Side-chain replacements in a minibinder against a BLUF domain-containing protein

The target was a BLUF domain-containing protein from Paracoccus aminophilus, of which the sequence used here may represent a single domain. Its site was a largely helical surface, with a hydrophobic patch bordered by charged side chains. All structures and binding outcomes described here were predicted by computation, and none was measured in an experiment.

Target sequence: MHNLNAFFQYAAIRRRARFSAVVGCQVIGAGETWSVLYRSYASISENSPRQIQILRDYSDLVKRCGITGYLHREDEVLFQWFEGPKASVSMMLDLIRCHGSHHGLMIYGNKLQTQRVFSAWSHGSTTTNGVSLFNWANEISKPLHPNSGSALIDFLKTASGQRG

Starting sequence of the 82-residue minibinder: MSKKFYSMLSEILYILDELDAIFEKFLKSGKTEEDKEEAKKELLKVYNREKARLEKEGTKGGKIIIKFVGNYVSNLIERIDQ

Backbone model:
Amino acid sequence: MHNLNAFFQYAAIRRRARFSAVVGCQVIGAGETWSVLYRSYASISENSPRQIQILRDYSDLVKRCGITGYLHREDEVLFQWFEGPKASVSMMLDLIRCHGSHHGLMIYGNKLQTQRVFSAWSHGSTTTNGVSLFNWANEISKPLHPNSGSALIDFLKTASGQRG
Amino acid sequence: MSKKFYSMLSEILYILDELDAIFEKFLKSGKTEEDKEEAKKELLKVYNREKARLEKEGTKGGKIIIKFVGNYVSNLIERIDQ
């Protein structure tokens, strides 16, 4: 019983290490780029082993699908921009809508992009990065609502340390 | 959703590992029409096996996995035909 679970995790880890170069090479520069910008509320504590494992698995999956972007967590609020091939973005959005680790999904944008905003996919939080979206938004006197999409993207670039 | 939900992502990744192995084998082949047909047959065999298993279970998580893996396989088949 638990031997099967351990085998599954072990096989997945070894397979992922072997296949990343093949998938990664084909993802960059391929086809149209679509993007999604959303907010949701985490249902799981940032520090729980369950949440940590979800983020590891999610990171592996988005990279295999050719998705770049950034996920920011502040307290229980989640913001993510992710981008990539239309099919990949559509599949990932479906999975995100149904994932039980969060709720209250609101999509700020879902559109065709002329070029990628992020060079990789990564994630961070106010706790780990020391940067706060809510303090940043308050300092520039801009509300965090659907019409603030470009400002939110600028924050996500800054928080990720990636140049846009 | 509890233990089953968290295994959903790991299960997707495990299936994708098998699909990627088939595709990697194709990329290292001569890429003849015979190689293309064999790779597509192998990919669909994995998809149909997992779809049948997950449909028998009948869970909401299983439906999501089937849809995700199906789209992933379709993408690989498209790349084989290029």
């Amino acid at each position: 019983m638990h031997n099967l679970n351990a085998f599954f995790q072990y096989a997945a880890i070894r397979r992922r290490a072997r296949f990343s170069a093949v998938v990664g090479c084909q993802v960059i520069g391929a086809g149209e780029t679509w993007s999604v910008l959303y907010r949701s509320y985490a249902s799981i504590s940032e520090n729980s082993p369950r949440q940590i494992q979800i983020l590891r698995d999610y990171s592996d999956l988005v990279k295999r699908c050719g998705i770049t972007g950034y996920l920011h967590r502040e307290d229980e609020v989640l913001f993510q921009w992710f981008e990539g091939p239309k099919a990949s973005v559509s599949m990932m959005l479906d999975l995100i809508r149904c994932h039980g680790s969060h709720h209250g999904l609101m999509i700020y944008g879902n559109k065709l992009q002329t070029q990628r905003v992020f060079s990789a996919w990564s994630h961070g939080s106010t706790t780990t990065n020391g940067v706060s979206l809510f303090n940043w938004a308050n300092e520039i006197s801009k509300p965090l609502h659907p019409n603030s999409g470009s400002a939110l993207i600028d924050f996500l670039k800054t928080a990720s340390g990636q140049r846009g | 959703m509890s233990k089953k939900f968290y295994s959903m992502l790991s299960e997707i990744l495990y299936i994708l590992d098998e699909l990627d192995a088939i595709f990697e084998k194709f990329l290292k082949s001569g890429k003849t029409e015979e190689d293309k047909e064999e790779a597509k047959k192998e990919l669909l065999k994995v998809y149909n096996r997992e779809k049948a298993r997950l449909e028998k279970e009948g869970t909401k998580g299983g439906k999501i996995i089937i849809k995700f893996v199906g789209n992933y396989v379709s993408n690989l088949i498209e790349r084989i035909d290029q």

In the starting model, the binder presented its first and third helices to the site. From the first, Phe5, Tyr6, Met8, Leu9, Ile12 and Leu13 covered a strip that included target Ile54, Leu61, Leu95 and His99, while Asp17 and Asp20 formed salt bridges with target Arg64. From the third, Phe68 lay among target Leu61, Cys65, Met91, Met92 and Leu95, and Lys67 paired with target Asp94. Each design was made from, and compared with, the best one so far, termed the parent.

The Y14D replacement, in the binder's first helix, had a positive predicted effect and was carried forward. Neither the tyrosine nor the aspartate held a steady contact with the target. The binder shifted, however, bringing its Phe5 against target Ile54 and its Arg79 into a hydrogen bond with the backbone of target Val22, while its Ser10 lost a hydrogen bond to target Asp57. The benefit may therefore have been indirect.

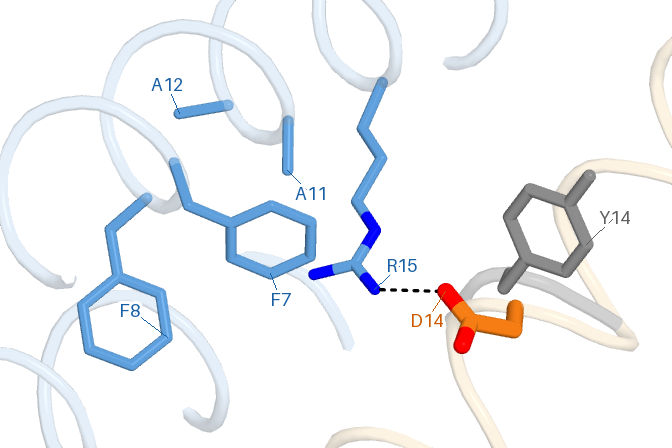
Y14D near target Phe7, Phe8 and Arg15, with the old side chain in gray, the new one in orange and target residues in blue. These views use one predicted model apiece and draw its polar contacts as dashes; some don't hold up in repeat predictions, and the text doesn't count them.

For D20Q, the predicted effect was strongly negative, and the parent was retained. Binder Asp20 had formed a salt bridge with target Arg64, whereas the glutamine design could not be placed reliably on the target. Glutamine can form hydrogen bonds but carries no charge, suggesting that the ion pair mattered.

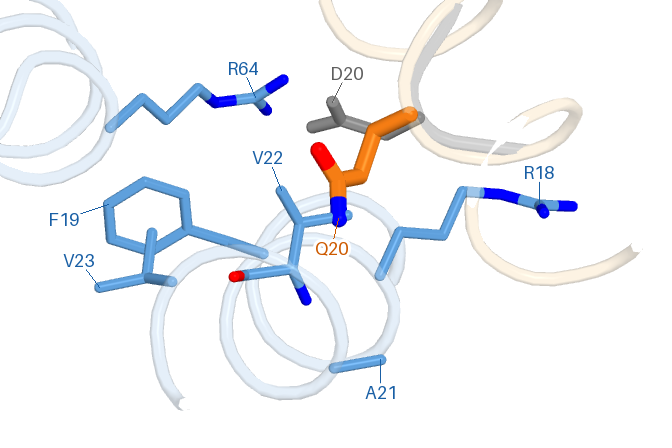
D20Q laid onto the parent's pose, near target Arg18, Phe19, Val22 and Arg64.

L9G had a strongly negative predicted effect and was discarded. The leucine had rested against target Ile54 and Asp57, and without it no dependable binding arrangement emerged. Glycine removes the side chain and tends to destabilize helices, so lost packing and a looser first helix could both have contributed.

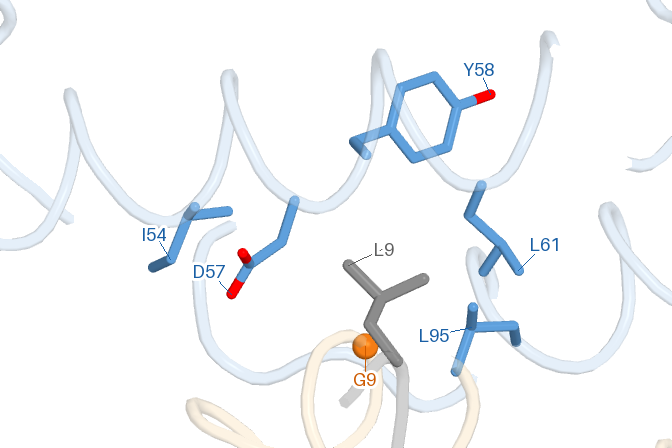
L9G with target Ile54, Asp57, Tyr58, Leu61 and Leu95.

One helical turn along, L13Y was predicted to have a large negative effect. Leucine had fitted among target Asp57, Asp60, Leu61 and Arg64, but with tyrosine the binder's position became uncertain. A plausible reading was that this space could not accommodate a longer, rigid ring, and the leucine stayed.

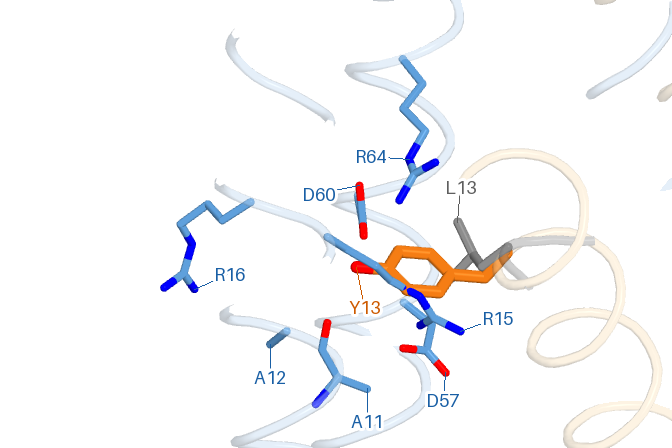
L13Y superimposed on the parent's pose, beside target Arg15, Asp57, Asp60 and Arg64.

In the third helix, I64T was about neutral in its predicted effect and was not adopted. Threonine touched target Leu95 and Cys98, just as isoleucine had. Both side chains branch at the beta carbon, which may explain why the smaller, more polar one could stand in.

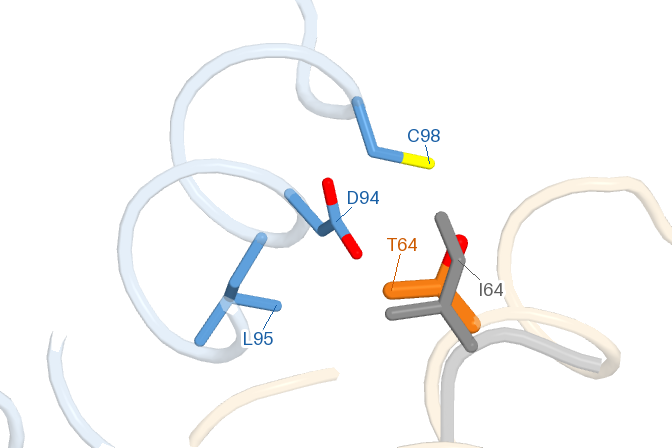
I64T beside target Asp94, Leu95 and Cys98.

The predicted effect of D20N was strongly negative, leaving the parent unchanged. Where aspartate had paired with target Arg64, asparagine yielded no trustworthy model of the complex. Because asparagine closely matches aspartate in size and shape, this design pointed to the importance of charge more directly than the glutamine design had.

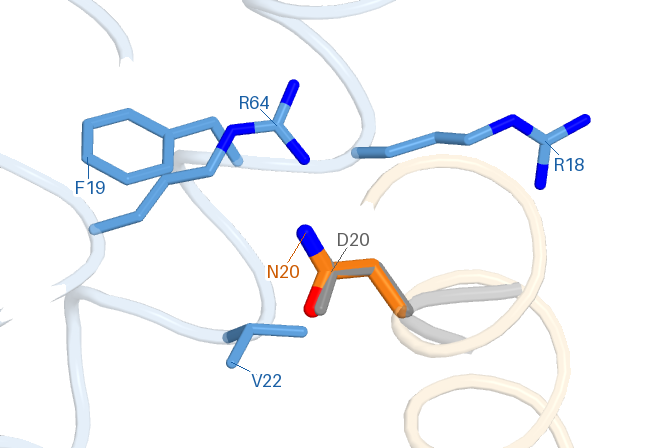
D20N laid onto the parent's pose, with target Arg18, Phe19, Val22 and Arg64.

With S7E, in the first helix, the predicted effect was positive, and this design became the parent. Neither serine nor glutamate engaged the target consistently, so the contacts did not explain the gain. Glutamate's greater preference for helices was one possible contribution.

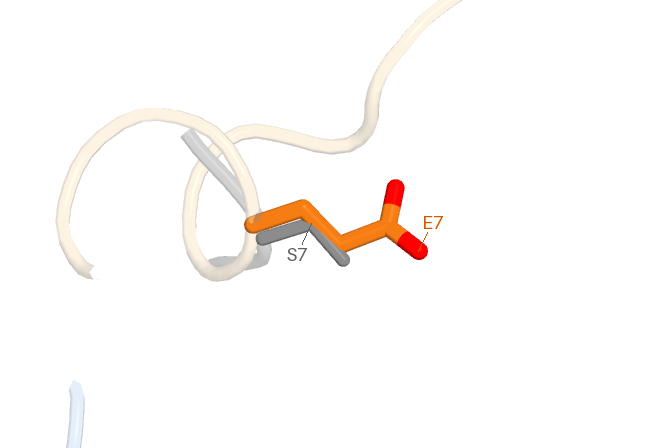
S7E, with no target residue close enough to be drawn.

K4S, in the loop preceding the first helix, produced a negative predicted effect and was dropped. Neither residue made a lasting contact with the target. Elsewhere, binder Tyr6 reached target Gln53 and binder Ile64 parted from target Leu95, but these changes offered no clear cause.

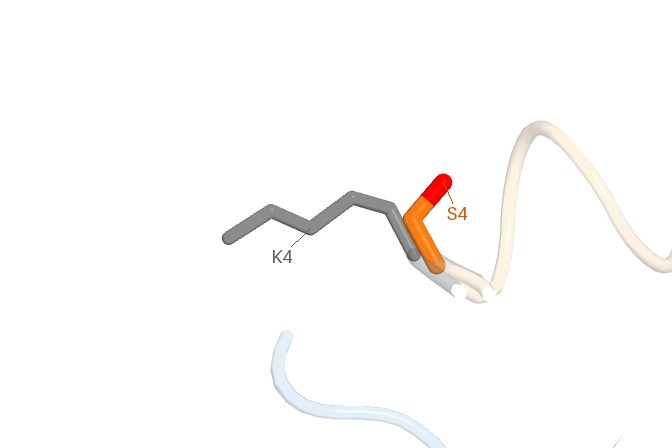
K4S, with no target residue within drawing range.

The L16F replacement gave a positive predicted effect and was kept. From the first helix, leucine had only grazed target Leu61 and Arg64, whereas phenylalanine packed against both. Target Leu95 also gained contact with binder Phe68 and lost it with binder Ile12. The ring probably filled space that leucine had left open, offering a broad nonpolar face to the target's leucine and arginine.

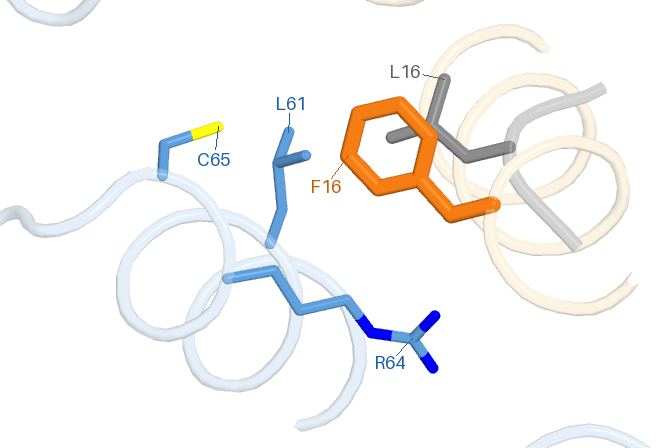
L16F with target Leu61, Arg64 and Cys65.

Made together, L9W and F68L had a strongly negative predicted effect, and neither was retained. Binder Trp9 preserved the leucine's contacts with target Ile54, Asp57, Tyr58 and Leu61, extended to Met92, Leu95 and Ile96, and hydrogen-bonded to His99. Binder Leu68 reached only target Met91, a fraction of the pocket that phenylalanine had occupied. The pose shifted, and binder Phe5 lost its packing against target Ile54, Leu95 and His99. Crowding at one position and underfilling at the other were both plausible, but could not be separated.

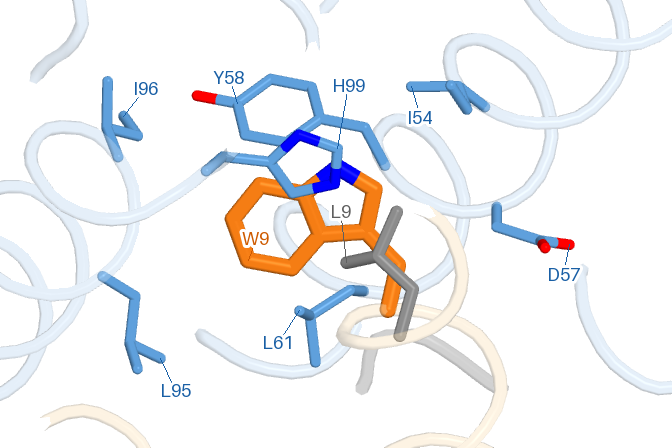
L9W among target Ile54, Asp57, Tyr58, Leu61, Leu95, Ile96 and His99.

For F68W, the predicted effect was negative, so phenylalanine remained. Tryptophan met the same target residues, Leu61, Cys65, Met91, Met92 and Leu95, and added a hydrogen bond to the backbone of Met91. However, binder Leu9 lost target Ile54, and binder Ile12 exchanged target Leu61 for Leu95. The larger ring may have disturbed the neighboring helix by more than its hydrogen bond could repay.

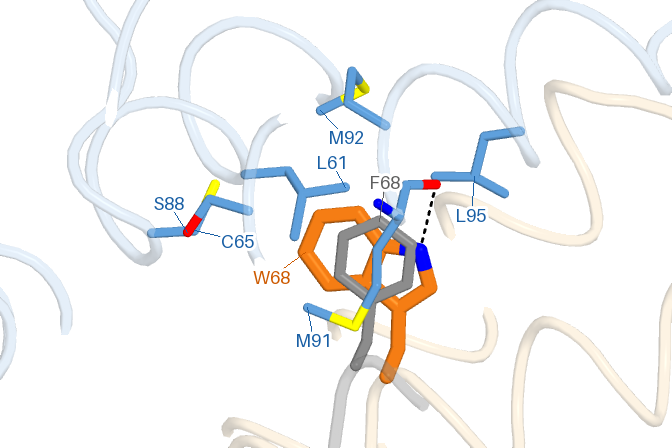
F68W among target Leu61, Cys65, Met91, Met92 and Leu95.

Combining F5T with K67R had an essentially neutral predicted effect, and the parent stood. Binder Phe5 had contacted target Ile54, Tyr58, Leu95 and His99; threonine kept only His99, to which its backbone formed a hydrogen bond. Binder Arg67 preserved lysine's packing against target Met91 and salt bridge with Asp94, and added a hydrogen bond to target Ser90. In the shifted pose, binder Tyr6 reached target Ile44, Gly100 and Ser101. Either both replacements were tolerated or their effects offset each other.

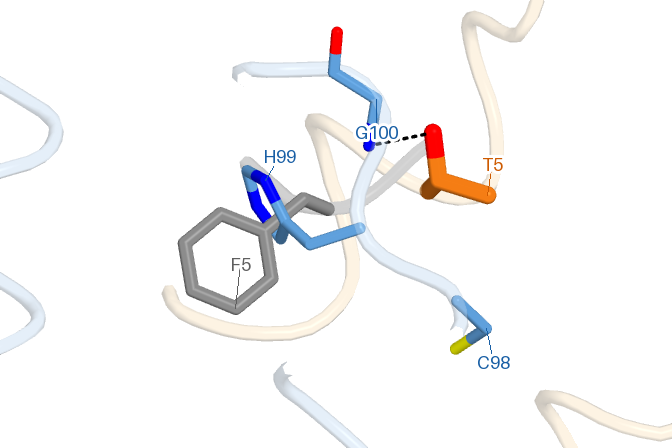
F5T near target Cys98, His99 and Gly100, with the parent laid onto the new pose.

The design carrying L9F and D14Q showed a negative predicted effect and was set aside. Binder Phe9 added target Leu95 and His99 to the leucine's contacts, but the binder moved and its Phe5 lost target Ile54 and Leu95, much as in the Trp9 design. Binder Asp14, which in this parent formed a salt bridge with target Arg15, gave way to a glutamine with no stable partner. The added bulk, the lost charge or both could have been responsible.

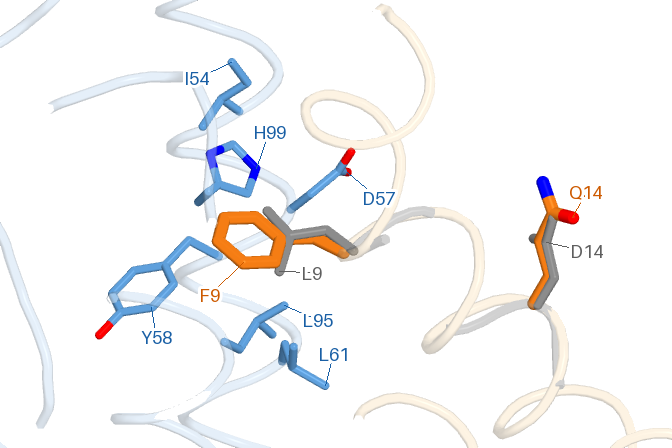
The L9F and D14Q design near target Ile54, Tyr58, Leu95 and His99, with the parent laid onto the new pose.

K67Y was negative in its predicted effect and was not carried forward. Tyrosine still lay against target Met91 but could not reproduce lysine's salt bridge with target Asp94. Elsewhere, binder Tyr6 gained a hydrogen bond to target Arg50, and binder Phe5 lost target His99. Read alongside the arginine design, this suggested that a positive charge was useful at binder position 67.

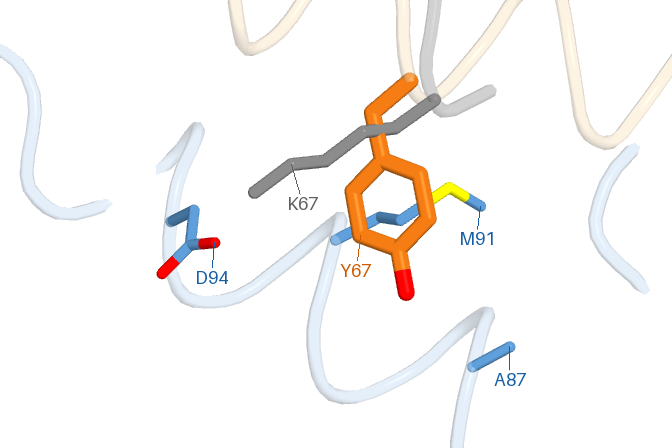
K67Y beside target Ala87, Met91 and Asp94.

When L9R was paired with K67L, the predicted effect was strongly negative, and both were rejected. Binder Arg9 retained the leucine's contacts, reached target Leu95 and hydrogen-bonded to target His99, but it brought a charge into largely nonpolar surroundings. Binder Leu67 kept target Met91 and gave up the salt bridge with Asp94. The pose shifted, separating binder Phe5 from target Ile54. Burying one charge and removing another may both have been costly, although their shares were unknown.

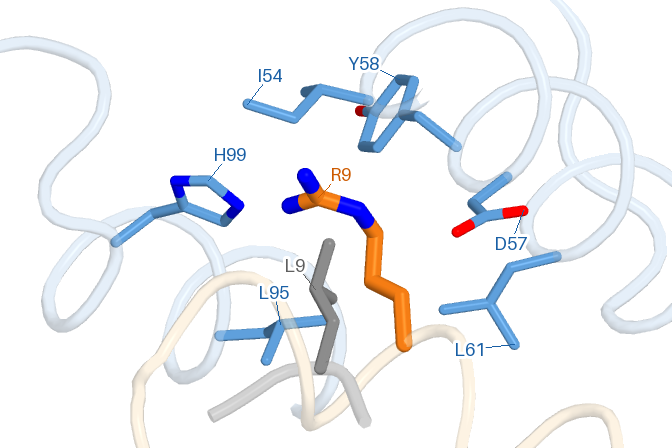
L9R among target Ile54, Asp57, Tyr58, Leu61, Leu95 and His99.

D20W brought a large negative predicted effect, and aspartate was retained. The salt bridge with target Arg64 disappeared, and tryptophan found no steady contact in its place; a new contact between binder Lys60 and target Cys98 evidently did not compensate. As with the two amides, loss of the negative charge was the simplest explanation.

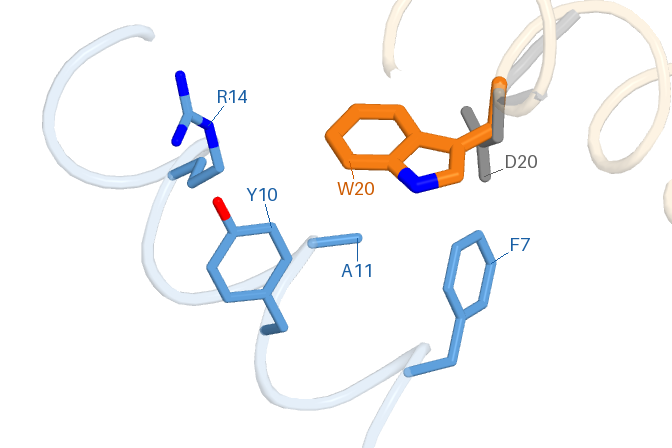
D20W near target Phe7, Tyr10, Ala11 and Arg14, with the parent laid onto the new pose.

Together, A21D and N71F had a positive predicted effect, and both were kept. In the first helix, Ala21 had lacked a stable partner, whereas aspartate formed a salt bridge with target Arg18. In the third, Asn71 had touched only target Met91, whereas phenylalanine also reached target Ile28, Cys65 and Ala87. Binder Phe16 gained target Cys65, and binder Lys67 lost target Met91. Each replacement appeared to suit its surroundings, one by pairing charges and the other by extending the hydrophobic contact, but neither was tested alone.

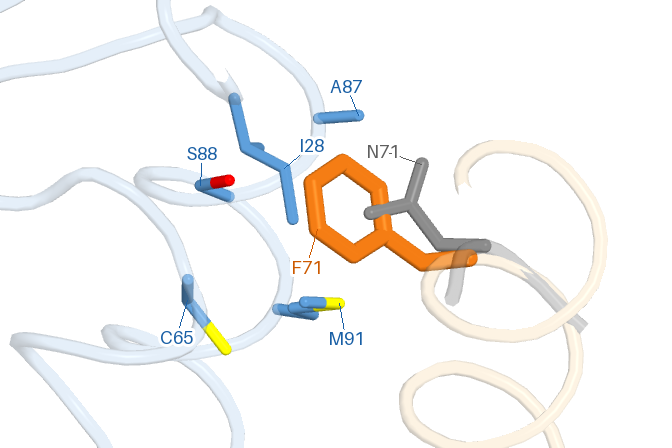
N71F with target Ile28, Cys65, Ala87, Ser88 and Met91.

This design, carrying S7E, Y14D, L16F, A21D and N71F, was the best overall. Its predicted binding was far better than that of the starting design, and its interface was modelled with confidence.

Final sequence: MSKKFYEMLSEILDIFDELDDIFEKFLKSGKTEEDKEEAKKELLKVYNREKARLEKEGTKGGKIIIKFVGFYVSNLIERIDQ

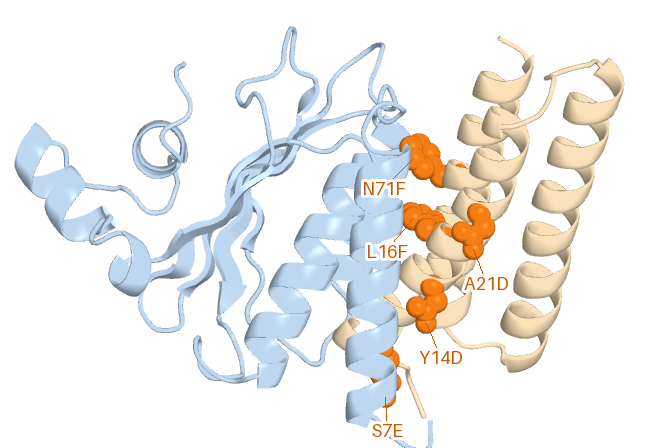
The whole final complex, with the target in pale blue, the binder in pale orange and the side chains that differ from the start as orange spheres.

Overall, the predictions favored a binder whose hydrophobic side chains were closely sized to the patch around target Ile54, Leu61, Cys65, Met91 and Leu95. That meant leucine at binder positions 9 and 13 and phenylalanine at 16 and 68, with phenylalanine at 71 supported as part of a pair. Around this core they favored complementary charges: above all binder Asp20 opposite target Arg64, along with lysine, or possibly arginine, at binder position 67 opposite target Asp94. Aspartates at binder positions 14 and 21 faced target Arg15 and Arg18, although the value of those salt bridges was not isolated. Binder position 64 tolerated threonine, and glutamate was preferred at position 7 without any steady contact.

The predictions disfavored removing the charge at binder positions 20 and 67, glycine at 9, tyrosine at 13, tryptophan at 68 and, for unclear reasons, serine at 4. Designs with a larger residue at position 9 also fared worse despite its wider reach, though each carried a second replacement. Added bulk appeared to help where the existing side chain fell short of the target, and to hurt where it already fitted.